# A minibinder against a Chloroflexota nucleotidyltransferase domain

A phenylalanine juts from a helix of our target, a polymerase beta nucleotidyltransferase domain-containing protein from Chloroflexota. Around it lie a tryptophan and a scattering of acidic side chains. Every structure and binding outcome here was computed, and none was measured.

The target sequence: MAARREQAWAEARKAARLLKEEFGAQRVVLFGSLVREGGRFFDERSDIDLAVWGLAPEHFFDAWAAVERATSQPFDLVDGAHASASLLEVIEAEGVAL

The starting 72-residue binder: SDEEDLRELLEWVRAIEAGTATHPQVAAFLGDLFLRNSRFARRFRAEMRKMEKPTLQDVGAMLRRVYERLAA

Structure prediction before any mutation:
Amino acid sequence: MAARREQAWAEARKAARLLKEEFGAQRVVLFGSLVREGGRFFDERSDIDLAVWGLAPEHFFDAWAAVERATSQPFDLVDGAHASASLLEVIEAEGVAL
Amino acid sequence: SDEEDLRELLEWVRAIEAGTATHPQVAAFLGDLFLRNSRFARRFRAEMRKMEKPTLQDVGAMLRRVYERLAA
């Protein structure tokens, strides 16, 4: 469990670096089950949830595909500039900037 | 509901195919859908992993396949 969480954090940081360096992202925030309650319920079927700001809209799916190919853990990528108010509330309440 | 989610997904697939949907509109829809419906999210991710530099039309074709599988 701890090793799986540590690997997922490493993968999240790898994805954030890729998004910033290759796609120009300005801000990447980790949220969801990996951060909620210390990752207590995060397992091998869990997704890594990232919100991203600063992507050109036409490159959002490019960026998501690149992240999925570069990592071994599944990701849910959210475009922060177009996220709903309810989703932004979740991200602001629990999110960790990467 | 799953039926409402499938109907909405099909509407967006049709808009993409018709060329009337934009990247930000599709991203916003998917962001909301996938948070409330993990089954869609899992299938979407499985398809995205296979794609390289997808265009919006490529995403639309993939979403149609996801729709057809879930609607069957």

That phenylalanine, the target's Phe61, was surrounded by binder side chains including Val26, Leu30, Leu56 and Val59. The target's Trp64 met binder Phe34, Phe44 and Met48. Each variant mutated the binder and was compared with the reference, the best design up to that point.

## 1. Arg49→Lys

Arg49→Lys left predicted binding about the same. In the binder's third helix, arginine had formed a salt bridge with target Glu68 and hydrogen bonds to the backbone of Glu68 and Thr71. Lysine merely rested against Glu68, so those bonds appeared dispensable here. The reference stayed.

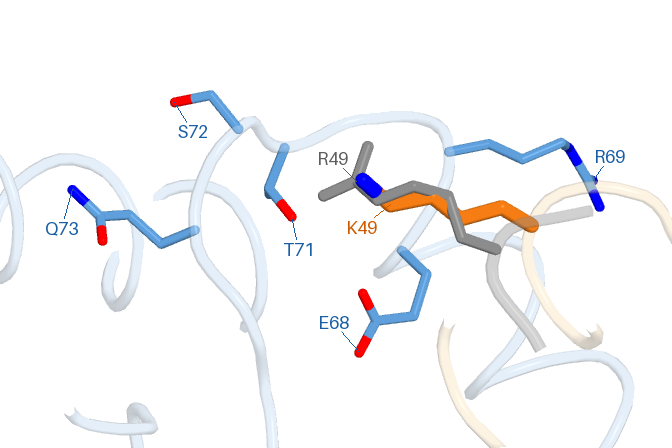
Arg49→Lys near target Glu68 and Thr71, with the old side chain gray, the new one orange and target residues blue. These views use one predicted model apiece and draw its polar contacts as dashes; the discussion ignores those that don't recur across predictions.

## 2. Lys53→His

Lys53→His scored level with the reference and was not kept. This loop lysine had only grazed target Asp62, perhaps leaving little to lose. The histidine variant could not be placed reliably.

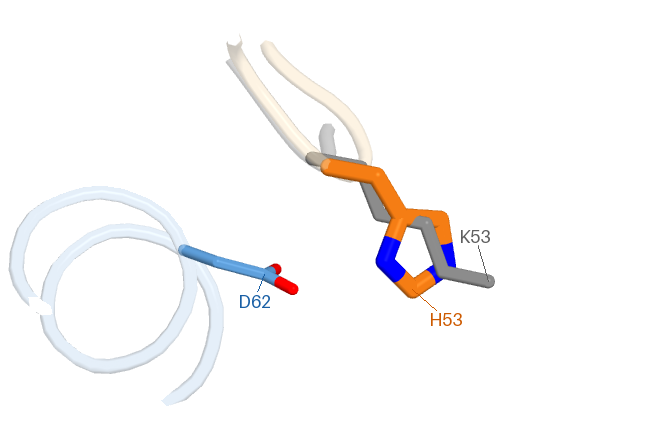
Lys53→His beside target Asp62.

## 3. Pro54→Phe

With Pro54→Phe, the modelled interaction hardly changed. The loop proline had lain against target Phe61 and Ala65. Phenylalanine kept Ala65, exchanged Phe61 for Asp62, and hydrogen-bonded to Asp62 through the backbone. The trade seemed even, and proline remained.

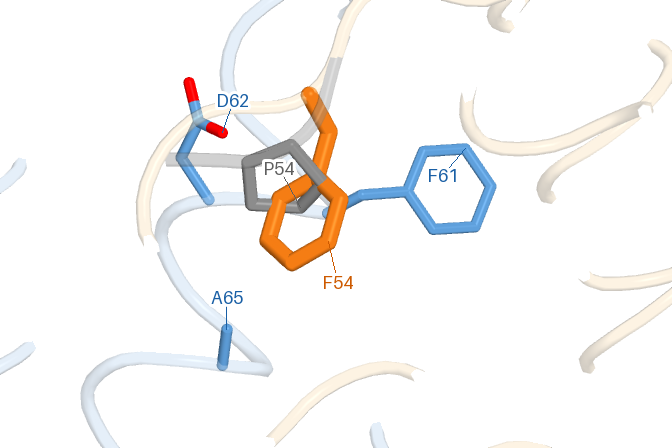
Pro54→Phe with target Phe61, Asp62 and Ala65.

## 4. Arg45→Asp + Pro54→Arg

Arg45→Asp + Pro54→Arg gave a poorer predicted binder, which was dropped. Binder Arg45 had formed salt bridges with target Asp47 and Asp76, which an aspartate might repel. But the proline against target Phe61 went too, and with no dependable pose, the cause stayed open.

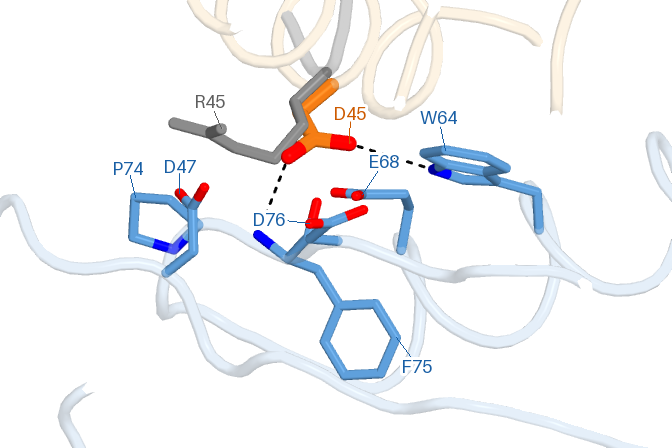
Arg45→Asp among target Asp47, Glu68 and Asp76.

## 5. Phe34→Tyr + Val59→Thr

Phe34→Tyr + Val59→Thr was predicted to bind more weakly and was set aside. The original residues had touched target Trp64 and Phe61, respectively. Each mutation brought a hydroxyl to a greasy contact, a plausible cost, though the new arrangement was uncertain.

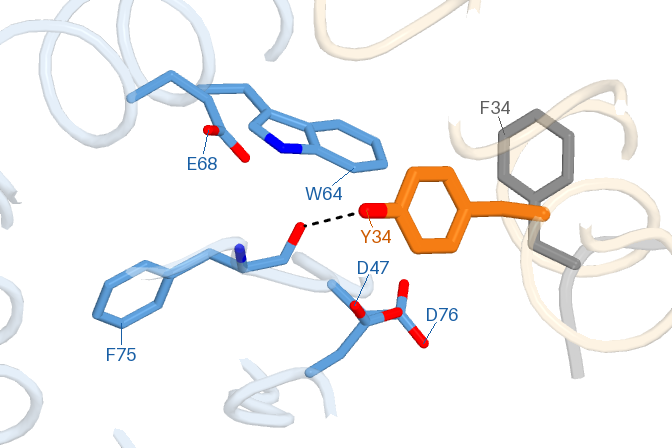
Phe34→Tyr near target Trp64, Phe75 and Asp76.

## 6. Leu35→Arg

Leu35→Arg was predicted to improve binding and became the reference. Leucine, in the second helix, had leaned on target Leu87. Arginine instead made a salt bridge with target Asp76, suggesting that a positive charge suited this acidic strand. Meanwhile, binder Arg45 let go of target Asp47 and Phe75.

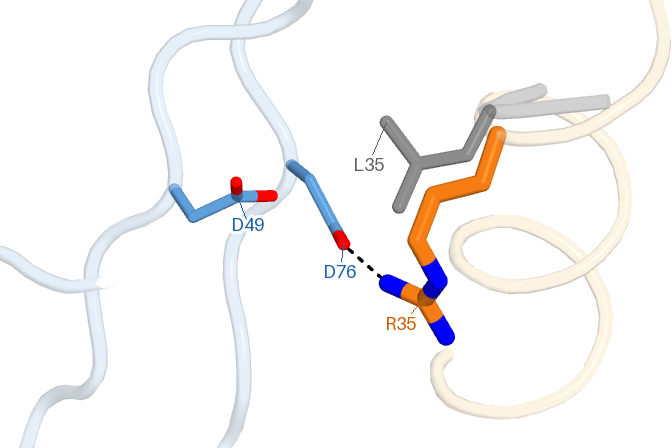
Leu35→Arg with target Asp49 and Asp76, the old binder laid onto the new pose.

## 7. Arg49→Lys

On this new background, Arg49→Lys made no appreciable difference to the prediction. Lysine still touched target Glu68 but lacked arginine's hydrogen bonds to the Glu68 and Thr71 backbone. Again those bonds seemed to matter little, and the reference held.

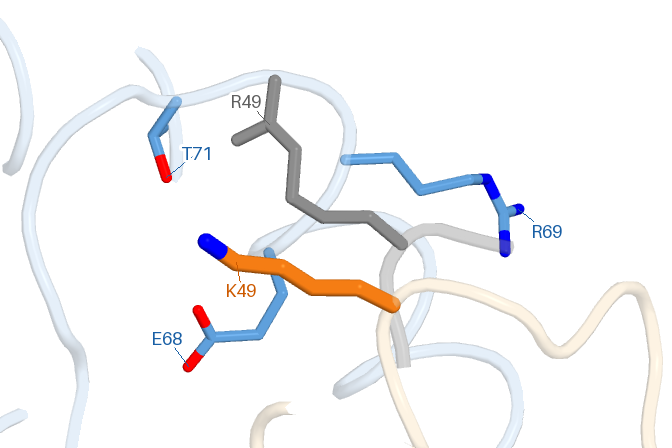
Arg49→Lys beside target Glu68, Arg69 and Thr71.

## 8. Arg45→Ser

Arg45→Ser produced a far better predicted binder, the new reference. Arginine had by now been pairing with target Glu68 and touching Pro74. Serine kept the Pro74 contact and hydrogen-bonded to Glu68.

Around it, binder Phe34, Arg35 and Met48 gained packing against target Pro74, Asp76 and Glu68, respectively. The smaller side chain probably let the helices settle closer, which was worth more than a salt bridge.

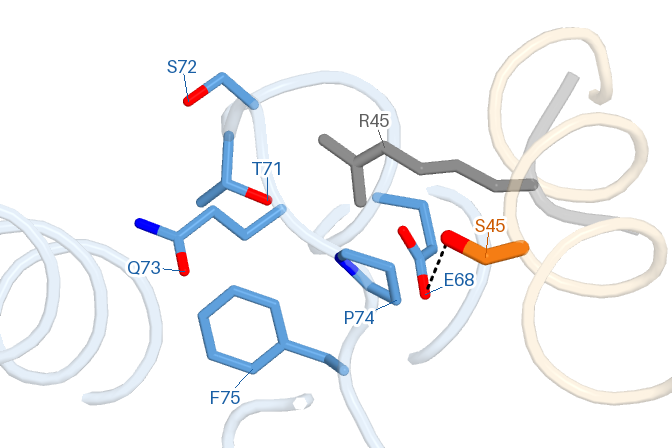
Arg45→Ser with target Glu68 and Pro74.

## 9. Pro54→Ala

Pro54→Ala scored far below the reference and was discarded. Alanine kept proline's contacts with target Phe61 and Asp62, adding a backbone hydrogen bond to Asp62, but missed Ala65. Binder Phe34 and Ser45 also left target Pro74. Since phenylalanine had been tolerated earlier, lost bulk may have mattered more than lost rigidity.

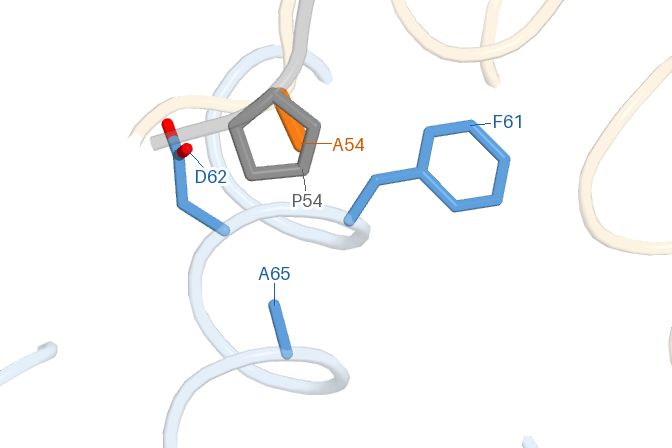
Pro54→Ala against target Phe61, Asp62 and Ala65.

## 10. Arg35→Lys + Ser45→Arg

The modelled interaction got much weaker with Arg35→Lys + Ser45→Arg, so neither was kept. Lysine formed salt bridges with target Asp49 and Asp76, and arginine with Asp47 and Glu68. Yet binder Phe34 lost target Pro74 and Phe75. Renewed crowding at position 45 would fit, although the lysine may have contributed.

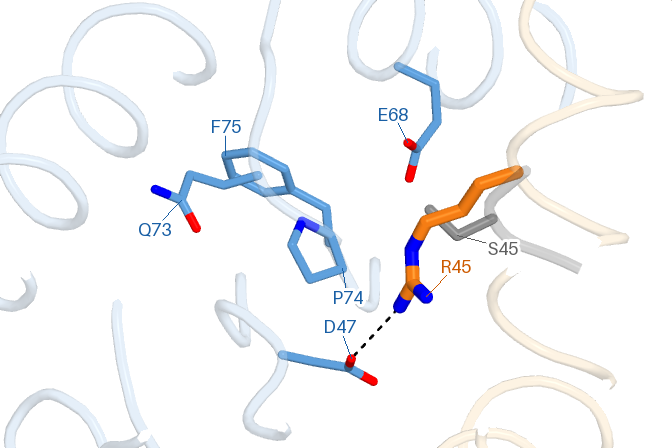
Ser45→Arg near target Asp47, Glu68 and Pro74.

## 11. Lys53→Glu

Lys53→Glu was predicted to impair binding severely and was rejected. Lysine had been resting on target Asp62, whereas glutamate found no lasting partner. Binder Met51 also lost its backbone hydrogen bond to target Arg69. Histidine had been harmless earlier, so repulsion from Asp62 was a likely explanation.

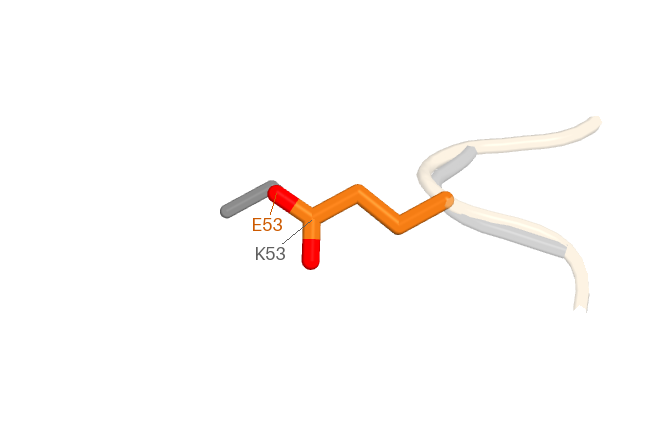
Lys53→Glu, the old binder laid onto the new pose, with no target residue close enough to draw.

## 12. Gly31→Ser + Arg49→Lys

Gly31→Ser + Arg49→Lys was predicted to bind more tightly, and both mutations entered the reference. Glycine had scarcely reached target Asp76; serine hydrogen-bonded to the backbone of target Leu77 and nestled against Val78. Lysine kept arginine's interactions with target Glu68 and added a hydrogen bond to the Thr71 backbone. The lysine's earlier neutrality pointed toward serine as the source of the gain, but serine was never tested alone.

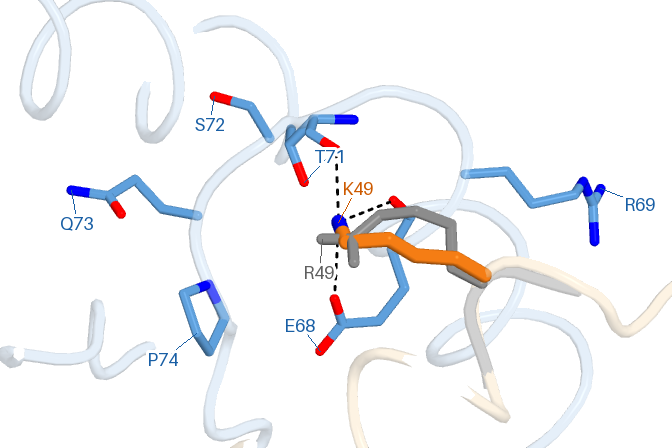
Arg49→Lys alongside target Glu68 and Thr71.

## 13. Met51→Asp

Met51→Asp made a much poorer predicted binder and went no further. This loop methionine had a backbone hydrogen bond to target Arg69. Aspartate might have seemed a natural partner for an arginine, but no trustworthy pose emerged, and the contacts left the loss unexplained.

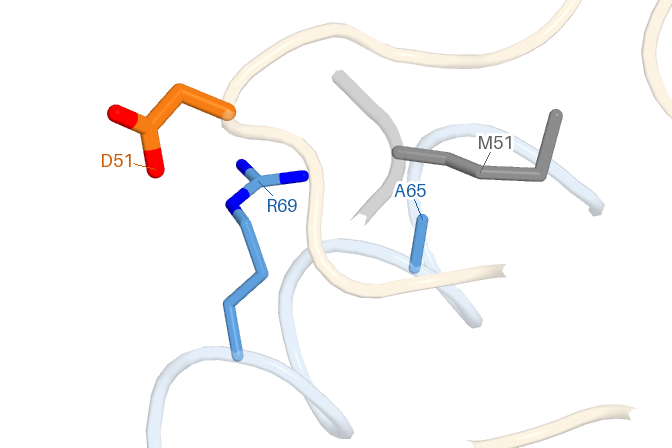
Met51→Asp near target Ala65 and Arg69, the variant laid onto the earlier design's pose.

## 14. Ser31→Asn

Ser31→Asn scored about even with the reference. Asparagine preserved serine's contacts with the target's Leu77 backbone and Val78. It added a hydrogen bond to target Asp76, while binder Arg35 stopped packing there. Either small polar residue seemed to serve, and serine stayed.

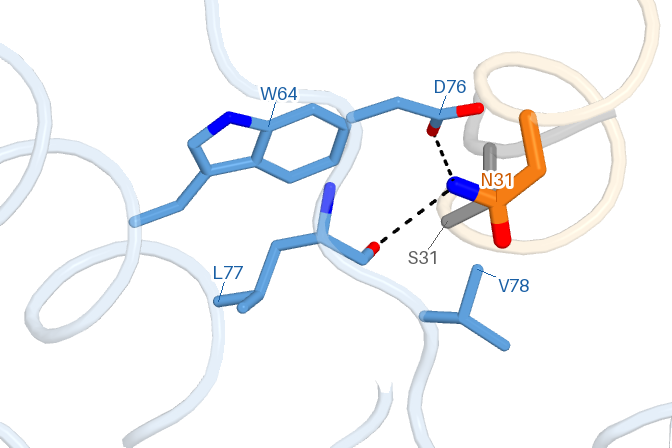
Ser31→Asn with target Asp76, Leu77 and Val78.

## 15. Met48→Val

Met48→Val weakened the modelled interaction and was not adopted. Methionine had stretched from the third helix across target Trp64, Ala65 and Glu68. Valine, presumably too short, missed Trp64. Next door, binder Lys49 shifted toward target Arg69, giving up its bonds to Glu68 and Thr71.

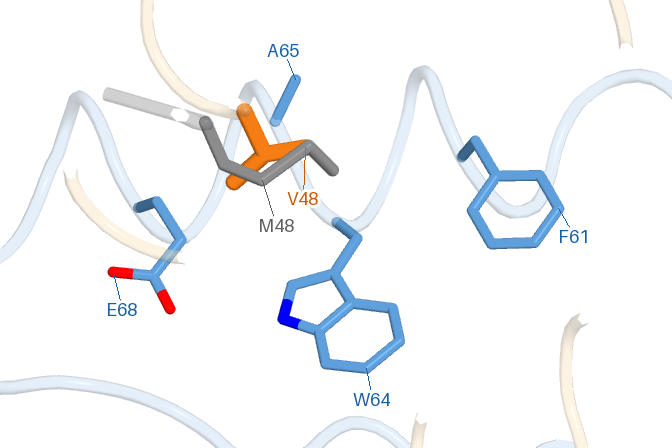
Met48→Val facing target Trp64, Ala65 and Glu68.

## 16. Ser45→Glu

Ser45→Glu was predicted to bind far more weakly, so serine remained. Its hydrogen bond to target Glu68 gave way to a negative charge close beside that same acid, and binder Lys49 lost its salt bridge there. Repulsion and extra bulk probably both counted.

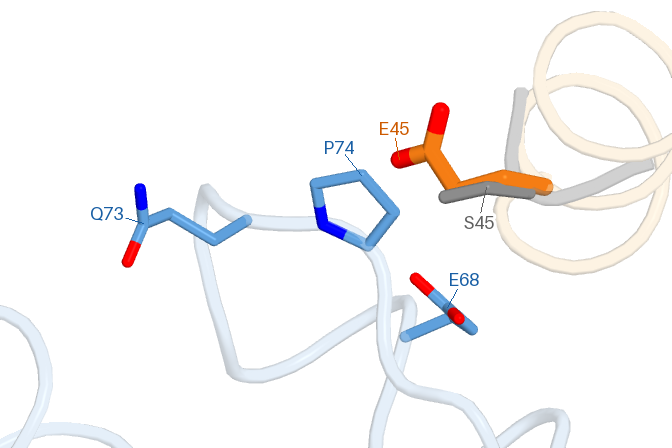
Ser45→Glu next to target Glu68 and Pro74.

## 17. Met48→Phe

Met48→Phe fell far below the reference in the prediction and was dropped. The ring touched target Trp64, Ala65 and Glu68, just as methionine had. However, binder Phe44 lost Trp64, and binder Leu56 lost target Phe61. A rigid ring may have pushed aside neighbours that flexible methionine accommodated.

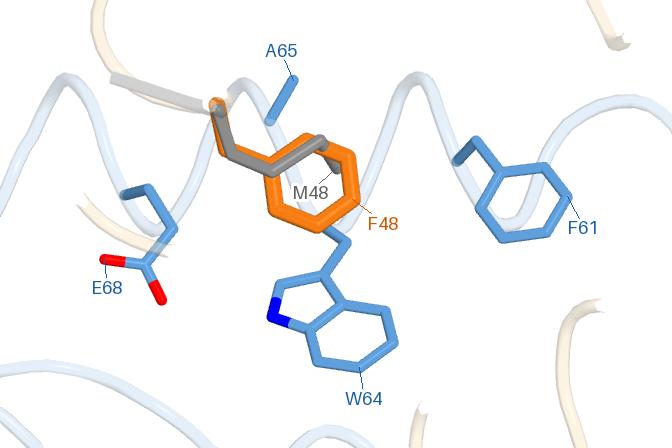
Met48→Phe among target Phe61, Trp64, Ala65 and Glu68.

## 18. Phe44→Val + Ser45→Ala

Phe44→Val + Ser45→Ala was predicted to impair binding greatly, and the reference stood. Valine could not maintain phenylalanine's contact with target Trp64. Alanine still touched target Pro74 but had no hydroxyl to offer Glu68. Either loss could have been responsible.

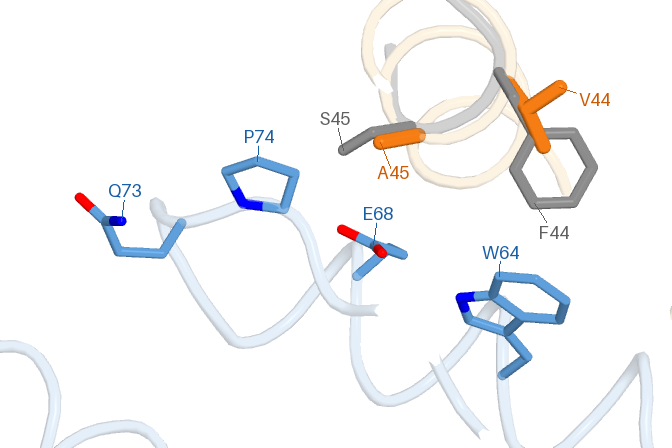
Phe44→Val + Ser45→Ala with target Trp64, Glu68 and Pro74.

## 19. Arg42→Glu + Lys49→Leu

With Arg42→Glu + Lys49→Leu, the modelled interaction became much weaker, and the pair was discarded. Binder Arg42 had only brushed the target's Arg45, while Lys49 had engaged target Glu68 and Thr71. Removing two positive charges near an acidic surface could have hurt, but the pose was too uncertain to say.

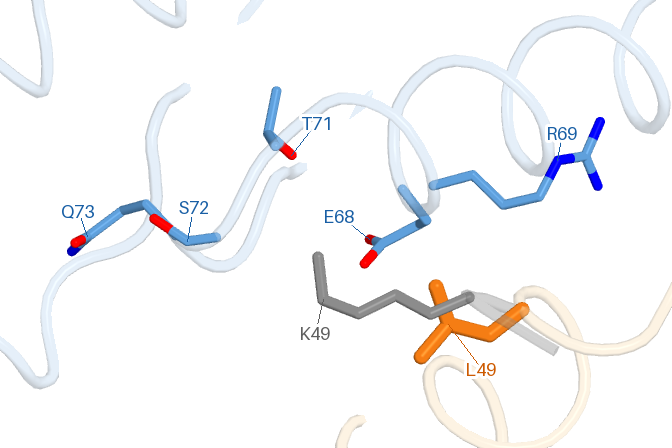
Lys49→Leu near target Glu68 and Thr71.

## What this target wants from a binder

The best design was variant 12, carrying Gly31→Ser + Leu35→Arg + Arg45→Ser + Arg49→Lys. It was a far better predicted binder than the start, with a confidently modelled interface.

Its sequence: SDEEDLRELLEWVRAIEAGTATHPQVAAFLSDLFRRNSRFARRFSAEMKKMEKPTLQDVGAMLRRVYERLAA

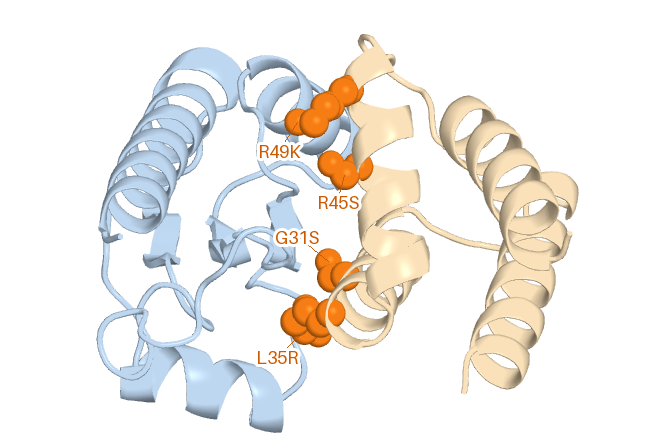
The final complex, with the target pale blue, the binder pale orange and side chains that differ from the start as orange spheres.

The predictions favored a hydrophobic cover over target Phe61 and Trp64, supplied by binder Val26, Leu30, Phe34, Phe44, Met48, Pro54, Leu56 and Val59. Position 48 did best with long, flexible methionine, and position 54 with something larger than alanine.

Around that core, they favored arginine at binder position 35 for target Asp76, serine or asparagine at 31 for the target's Leu77 backbone, and small, polar serine at 45 for target Glu68. Either lysine or arginine served at 49.

They disfavored acids at binder positions 45, 51 and 53, bulk at 45, and valine or phenylalanine at 48. Extra salt bridges were no guarantee of tighter predicted binding when the packing around them suffered.